The site on this phosphoesterase poses a problem of mixed chemistry. A helix presents small hydrophobic side chains among charged and polar ones, with strands and a loop alongside, so a binder must cover nonpolar surface while leaving the polar groups water or a partner. The binder here is a 122-residue nanobody. All the complexes described are models, and every binding outcome is predicted from them rather than measured.

Target sequence: MLLGILSDTHNELARTRVAVEVLRQAGVEALIHCGDLASTPILEICACLPLWFVFGNHDADSASELKIAAAELHVTCLGWGDVILLGGRKLGVVHGHLTLDIKRISRGTPEVLFCGHSHLAGELTIDGLRRINPGALHRAAKFTVAVFETTNSHVQWLEIPRS

Starting nanobody: QVQLQESGGGLVQPGGSLTLSCAASGYKDSVILMGWFRQAPGKENEGVAAIWVTDGIATYADSVKGRFTISRDNAKDTVYLRMNSLKPEDTAIYYCASLGFNRERLEVSFYWGQGTQVTVSS

In silico complex, binder last:
């Protein structure tokens, strides 16, 4: 199963639309958004595919609105983080701005942790847990998303044009 | 090789109309977005209009809203810019552009044409 991973869209509507369209055309079957959306139009753009999302540090004031929109759009709000079973993989999703949330999700023993917040695309293993950050679509040197293949746990990053 | 060929530029009086066209060829995989930008003498490029290939939703710069219309002919891989109520400040070289995606390489690429001159003058 091919997953599209994105984060830190910060209401960049046009850039998010490009990113989601690129992910769809790459053959992505579902989306994970690692937080800092930061508005309901972002959910509307992402809802063209099955979507799981978490709140980031900039989503707190909109959390109730985002939950309502998620129900209307039939997408899955994971609150401040959760562990999900998707494509036969146990996957953690958290924004990463609070250490307690990272610790809570890590105790669920996910195989991979998807996170955002830092706006830095990449992969890092901490205490045997693989953490994948898709990068950001806002305030970054390069804008990126990630493609994750659940059958082999391979990840690739895609650069999204600034304009 | 993706190639974009603009046509339809020329000299027109203020208040006049002109339609630009852009024929696209050589796409291997997919096109995400097609559009127009312009460059007036001594100025930076300005996005004018764009159209999403999948659903045909169009976007416009504030300076051209209500006067310009972008459309696409899927059968011919051609994008059009109908420009009405032209003003001297619309004088520029108009470039067709597209955003393409190569699925095998997971790469997004930006393509543009050679440009066509539009001059709005008495």
């Amino acid at each position: 199963m091919l997953l599209g991973i994105l984060s830190d869209t910060h209401n960049e509507l046009a850039r998010t639309r490009v990113a989601v369209e690129v992910l769809r055309q790459a053959g992505v079957e579902a989306l994970i958004h690692c937080g800092d959306l930061a508005s309901t139009p972002i959910l509307e753009i992402c809802a063209c595919l099955p979507l799981w999302f978490v709140f980031g540090n900039h989503d707190a004031d909109s959390a109730s609105e985002l939950k309502i929109a998620a129900a209307e759009l039939h997408v899955t709000c994971l609150g401040w983080g959760d562990v999900i079973l998707l494509g036969g993989r146990k996957l953690g999703v958290v924004h990463g701005h609070l250490t307690l949330d990272i610790k809570r999700i890590s105790r669920g023993t996910p195989e991979v942790l998807f996170c955002g917040h830092s706006h830095l695309a990449g992969e890092l293993t901490i205490d045997g847990l693989r953490r994948i950050n898709p990068g950001a679509l806002h305030r970054a040197a390069k804008f990126t998303v990630a493609v994750f293949e659940t059958t082999n746990s391979h990840v690739q990053w895609l650069e999204i044009p600034r304009s | 090789q993706v190639q974009l060929q603009e046509s339809g530029g020329g000299l027109v009086q203020p208040g006049g109309s002109l339609t630009l066209s852009c024929a696209a060829s050589g796409y291997k995989d997919s096109v995400i977005l097609m559009g127009w930008f312009r460059q007036a003498p001594g100025k930076e490029n300005e996005g004018v209009a764009a159209i999403w290939v999948t659903d045909g939703i169009a976007t416009y710069a504030d300076s051209v809203k209500g006067r310009f219309t972008i459309s696409r002919d899927n059968a011919k891989d051609t994008v059009y810019l109908r420009m009405n109520s032209l003003k001297p400040e619309d004088t520029a070289i108009y470039y067709c552009a597209s955003l393409g995606f190569n699925r095998e390489r997971l790469e997004v690429s930006f393509y543009w044409g050679q440009g066509t001159q539009v001059t709005v003058s008495s």

Residues are numbered sequentially along each chain, not by an antibody scheme. In the starting model, the nanobody's CDR1 places S30 and I32 against target residues E21, V22 and Q25. In CDR2, W52 covers target R17 and V18, and D55 forms a salt bridge with R17. CDR3 spans the helix, the strand residues Q156 and L158, and the loop residue P161. Each trial mutates the working design, the best so far, and is compared with it.

Trial 1, V31T/L99Y/F101D/R103S, is strongly disfavored by the calculation. In CDR3, F101 had rested on target V22, Q25, A26 and L158, and R103 had hydrogen-bonded to the A26 backbone; neither replacement keeps a steady contact. The nanobody shifts pose, with Y99 leaving target V18 for V22, L158 and the E159 backbone. Position 31 makes no steady contact either way. Exchanging a ring for a carboxylate on a largely nonpolar patch is a plausible cost.

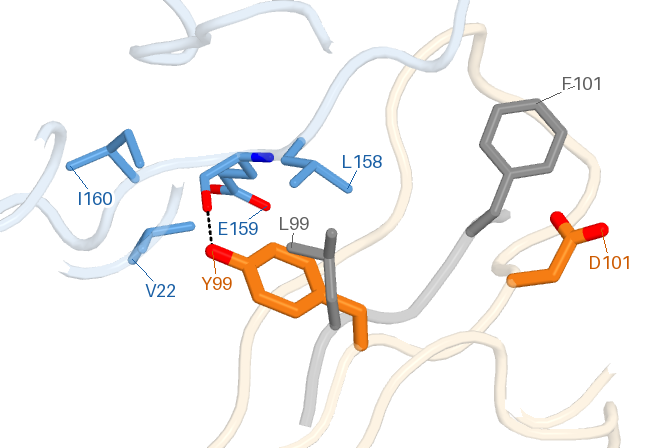
L99Y and F101D near target V22, L158, E159 and I160, with the old binder laid onto the new pose, old side chains gray, new ones orange and target residues blue. In every panel, a dashed line is a polar contact in that particular model; the text counts only contacts that most of the models share.

Trial 2 tests L106F, which the calculation favors. The CDR3 leucine lay on target Q156 and L158; phenylalanine keeps both and also reaches A26 and V147. The broader ring probably fills the space between helix and strands more completely. Nearby, the binder's R103 moves its hydrogen bond from the backbone of A26 to that of Q25, while I32 gains target Q25 and L99 gains P161. L106F enters the working design.

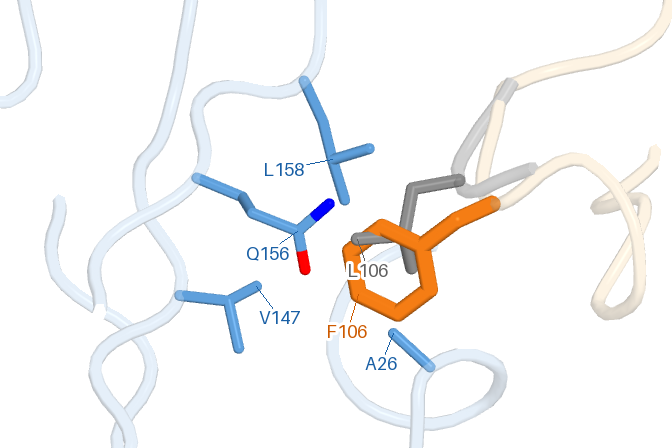
L106F with target A26, V147, Q156 and L158.

In trial 3, D55Y/L99I/F101H/E107K is heavily disfavored. No reliable pose emerges, so the new contacts are unknown. The mutations remove the carboxylate paired with target R17, reshape the side chain on V18 and P161, make the ring at 101 more polar, and reverse a charge that only grazed L158. Their effects cannot be separated.

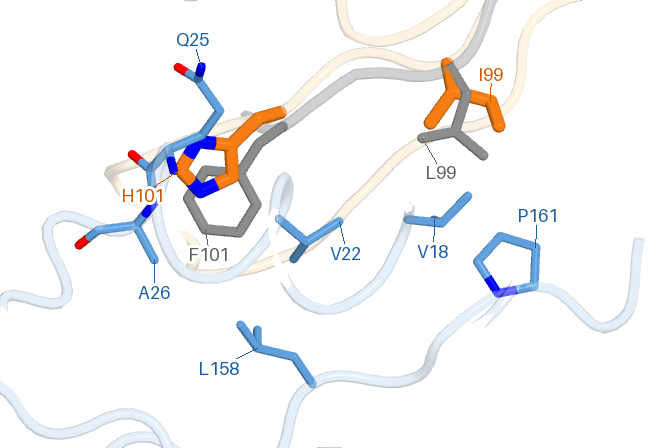
F101H and L99I, laid onto the earlier pose, with target V18, V22, Q25, A26, L158 and P161.

Trial 4, K28T/S30G/W52F/I57F, leaves the prediction essentially unchanged. Glycine at 30 gives up the hydrogen bond to target Q25, and the smaller ring at 52 keeps R17 and V18 but loses E21. F57 now lies against R17, which isoleucine only brushed, and position 28 stays out of steady contact. Gains and losses may cancel, and the set is not kept.

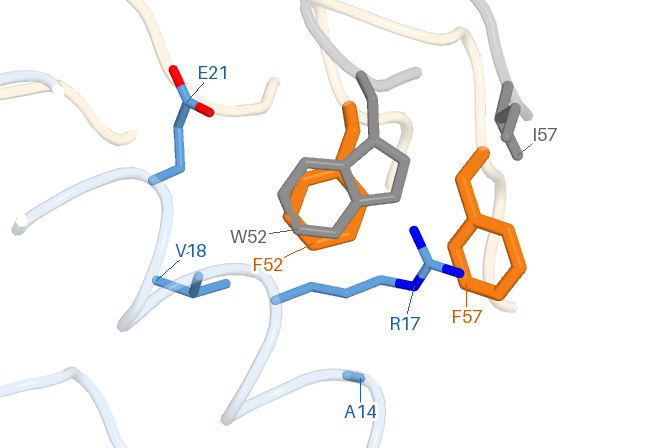
W52F and I57F with target A14, R17, V18 and E21.

Trial 5 takes I57F alone, and it is disfavored. The CDR2 ring again makes fuller contact with target R17 than isoleucine does, so the contacts do not explain the loss. One possibility is that it crowds the binder's W52, which lies on the same arginine and was smaller in trial 4.

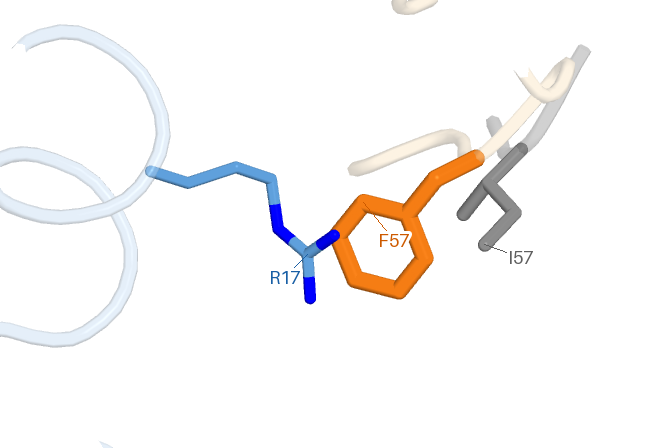
I57F with target R17.

In trial 6, the calculation disfavors F106I. Of the four target residues under the phenylalanine, isoleucine retains only Q156, losing A26, V147 and L158. Both side chains are hydrophobic, so the comparison suggests that reach and shape matter here too.

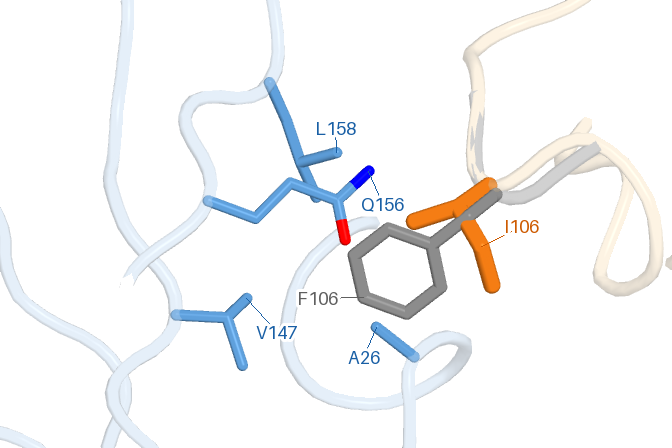
F106I with target A26, V147, Q156 and L158.

Trial 7, S30A/D55G/I57V/F106Q, is disfavored by a wide margin. Glutamine at 106 only skims the patch that the ring covered. G55 loses the salt bridge to target R17, and V57 drops out of contact. A30 still touches target Q25 but cannot hydrogen-bond through its side chain, although R103 gains a bond to that residue. Weakening both ends of the interface at once probably accounts for the size of the loss.

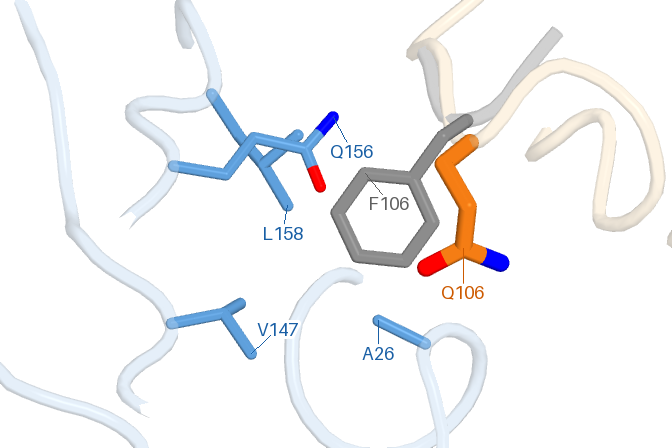
F106Q with target A26, V147, Q156 and L158.

Trial 8 combines W52L/I57F/S109E/F110W and is favored by the calculation. In CDR2, L52 retreats to target V18, while F57 covers A14 and R17. In CDR3, W110 reaches target P161, where F110 made no steady contact; position 109 stays clear of the target. The binder's T54 gains E21, whereas L99, F101 and V108 lose V18, V22 and P161, respectively.

A smaller residue at 52 may make room for F57, which would fit trials 4 and 5, and an indole offers proline a broad nonpolar face. Neither effect is isolated. All four mutations are carried forward.

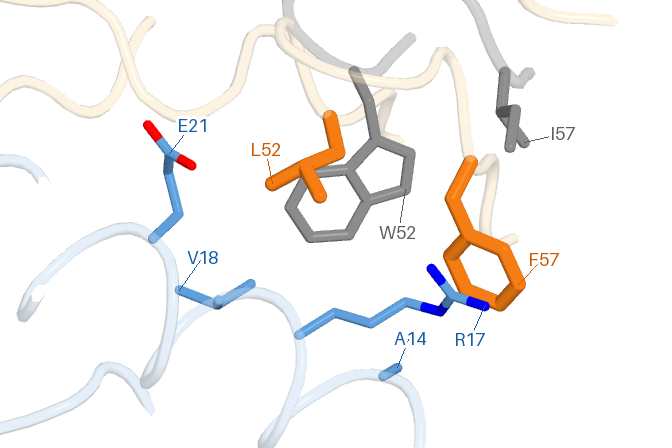
W52L and I57F with target A14, R17, V18 and E21.

For trial 9, S30T/I32F/D55Y/R103Q, the calculation favors the working design over the variant. F32 touches the same helix residues as isoleucine, and Q103 preserves the bond to the target's Q25 backbone. T30, however, loses its hydrogen bond to Q25, and Y55 trades the R17 salt bridge for a hydrogen bond to target R24. That neutral bond may be a poor substitute for the charge pair.

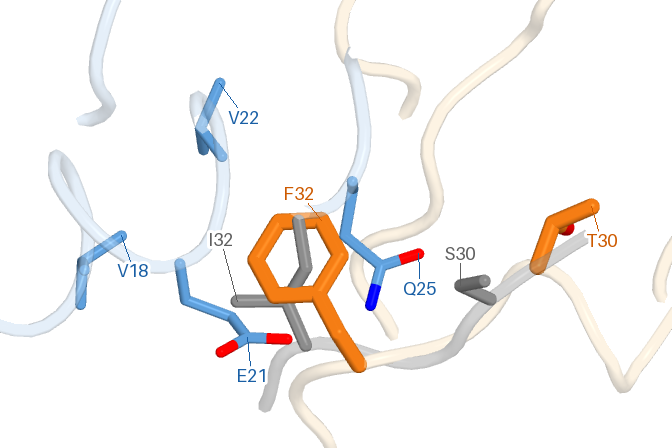
I32F and S30T with target V18, E21, V22 and Q25.

Trial 10, L33F/L52F/L99K/F106L, is strongly disfavored, and the model finds no dependable pose. The set enlarges two side chains near target V18, puts a charge where leucine met P161, and reverses the gain of trial 2. Crowding and lost nonpolar coverage could both contribute.

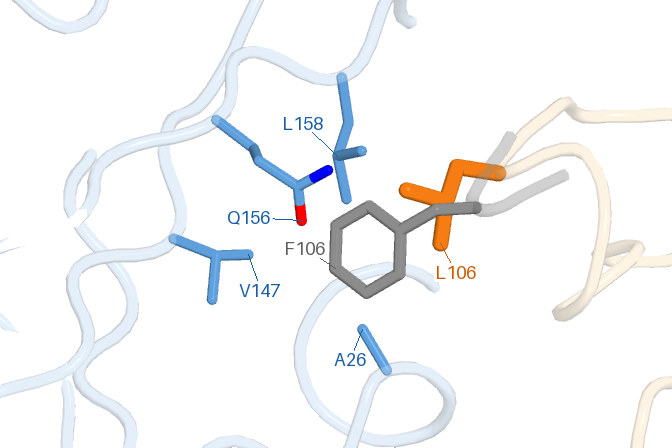
F106L with target A26, V147, Q156 and L158.

In trial 11, T54V/V108F is sharply disfavored. Valine at 54 sits against target E21 as threonine did. At 108 in CDR3, valine had rested on target V22, but phenylalanine makes no steady contact. The ring may be too large for that space, making it the likelier cause.

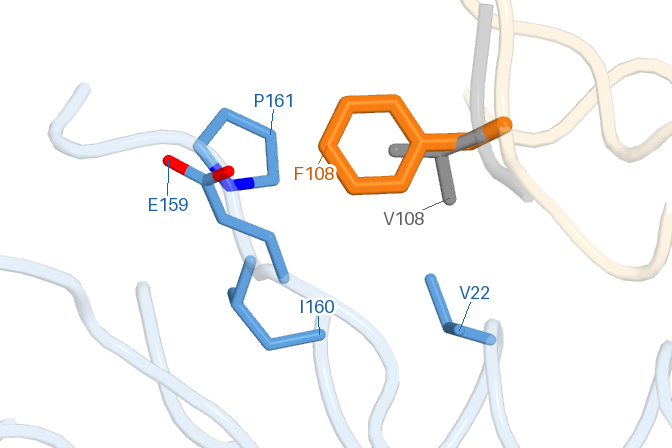
V108F with target V22, E159, I160 and P161.

Trial 12 pairs S30G/T54V, and the calculation favors it. G30 loses the hydrogen bond to target Q25, V54 stays on E21, and F57 slips off A14. These contacts do not explain the gain, though valine may suit the aliphatic part of the glutamate and glycine may relax CDR1. The result supports V108F as the main liability in trial 11. Both mutations join the working design.

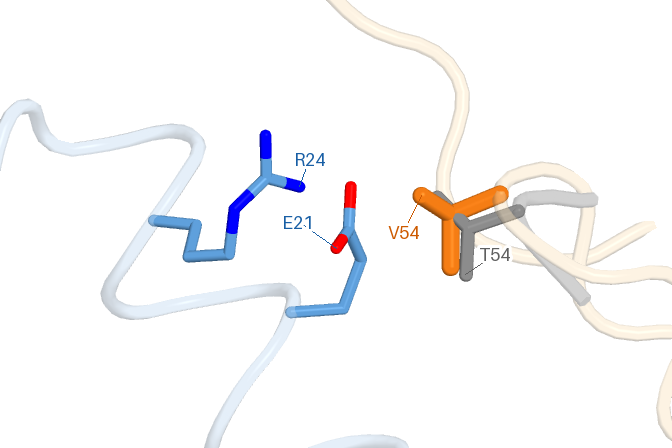
T54V with target E21 and R24.

Trial 13, D29G/M34T/L52E/E109Y, is disfavored. Only position 52 is in steady contact: leucine covered target V18 and E21, whereas glutamate turns to form a salt bridge with R17. The binder's F106 also loses target A26. With D55 already paired to R17, a second carboxylate may not repay the lost nonpolar contact, although the other three mutations could act indirectly.

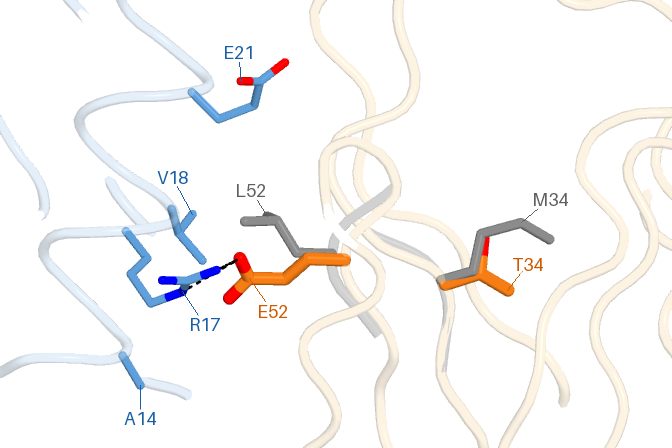
L52E and M34T with target A14, R17, V18 and E21.

The calculation strongly disfavors G30D/L33I/R103G/V108T in trial 14. G103 loses the hydrogen bond to the target's Q25 backbone, and the more polar T108 leaves V22 and merely grazes E159. D30 remains marginal at Q25. I33 gains firmer contact with target V18, and the binder's R105 forms a salt bridge with target E149, but these additions apparently fail to offset the losses in CDR3.

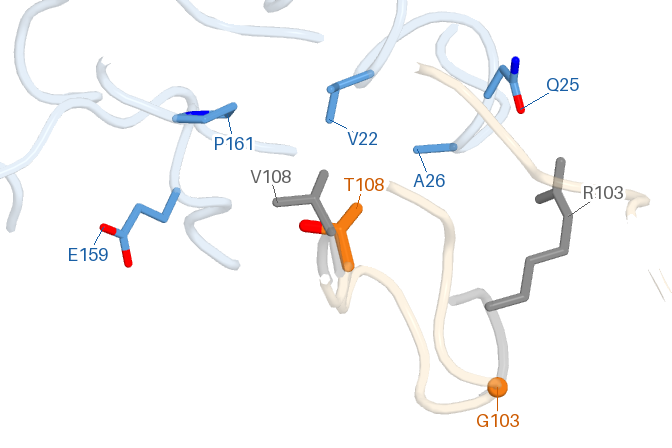
V108T and R103G with target V22, Q25, A26, E159 and P161.

Trial 15, G30I/F57L/F101G/V108P, is also heavily disfavored and yields no trustworthy pose. It removes the rings that lay on target R17 and on Q25, A26 and L158, adds bulk beside Q25, and substitutes proline for the valine on V22. Glycine and proline could also distort CDR3 itself.

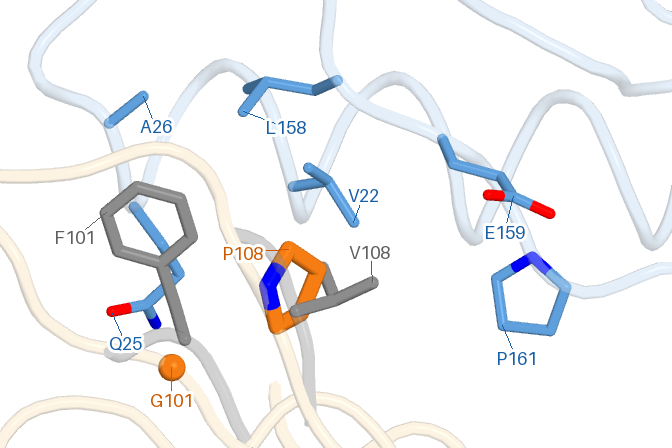
F101G and V108P, laid onto the earlier pose, with target V22, Q25, A26, L158, E159 and P161.

In trial 16, V54W/F101Y is disfavored. Tryptophan extends from target E21 to R24 and C48, and tyrosine keeps the contacts of F101. Elsewhere V108 gains target P161, but I32 loses Q25 and F106 loses A26. The added bulk or the new hydroxyl may displace these neighbors, so wider contact at one position need not improve the whole fit.

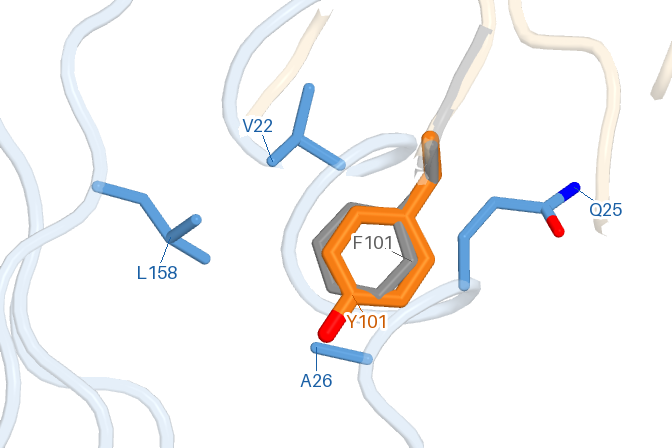
F101Y with target V22, Q25, A26 and L158.

Trial 17, L99H/F106G, is disfavored by a large margin. Histidine stays on target P161, as leucine did. Glycine at 106 abandons the packing between helix and strands, making only a backbone hydrogen bond to target Q156, and V108 comes off V22. Loss of the ring is the likelier cause, consistent with trial 6.

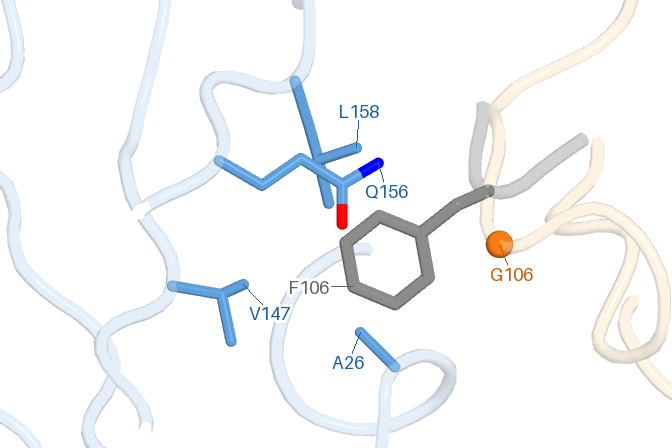
F106G with target A26, V147, Q156 and L158.

In trial 18, the calculation strongly disfavors I32S/D55Y/F101G/W110K. No pose can be assigned with confidence. The mutations strip nonpolar cover from the target helix, L158 and P161 and remove the partner of R17, so the loss cannot be traced to one site.

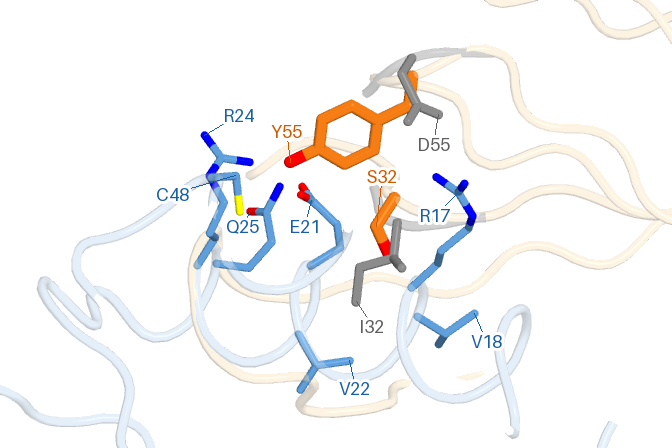
D55Y and I32S, laid onto the earlier pose, with target R17, V18, E21, V22, R24, Q25 and C48.

The best design overall is the one from trial 12, carrying S30G/W52L/T54V/I57F/L106F/S109E/F110W. The calculation favors it strongly over the starting nanobody and models its interface with confidence.

Final nanobody: QVQLQESGGGLVQPGGSLTLSCAASGYKDGVILMGWFRQAPGKENEGVAAILVVDGFATYADSVKGRFTISRDNAKDTVYLRMNSLKPEDTAIYYCASLGFNRERFEVEWYWGQGTQVTVSS

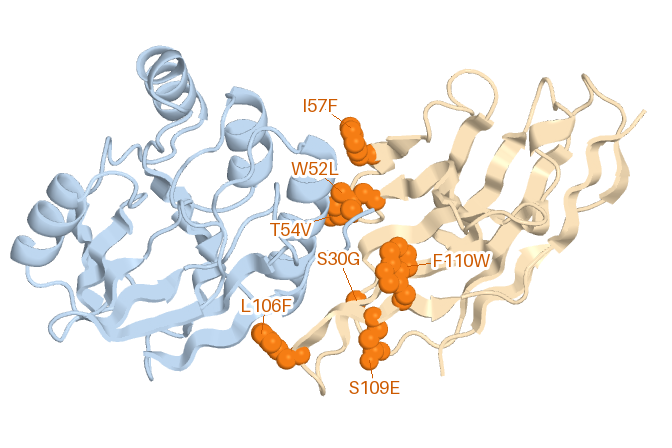
The whole final complex, with the target pale blue, the binder pale orange and side chains that differ from the start as orange spheres.

The predictions favor a mostly hydrophobic binding surface with a few polar anchors. The clearest preference, supported by single mutations, is for phenylalanine at binder position 106, spanning target A26, V147, Q156 and L158. The remaining preferences are inferred largely from combined changes. In CDR3 they are F101 on target Q25, A26 and L158, a compact V108 on V22, L99 and W110 on P161, and a hydrogen-bond donor at 103 for the Q25 backbone. Along the target helix, the predictions favor medium aliphatic side chains at binder positions 32, 52 and 54, and D55 paired with R17. F57 also lies on that arginine, but is disfavored when added alone with W52 in place.

The predictions argue against shrinking or adding polarity to the rings at 101 and 106, placing a bulky or polar residue at 108, and giving up the salt bridge at 55. They also caution against adding a ring or a charge pair at the expense of the packing around it.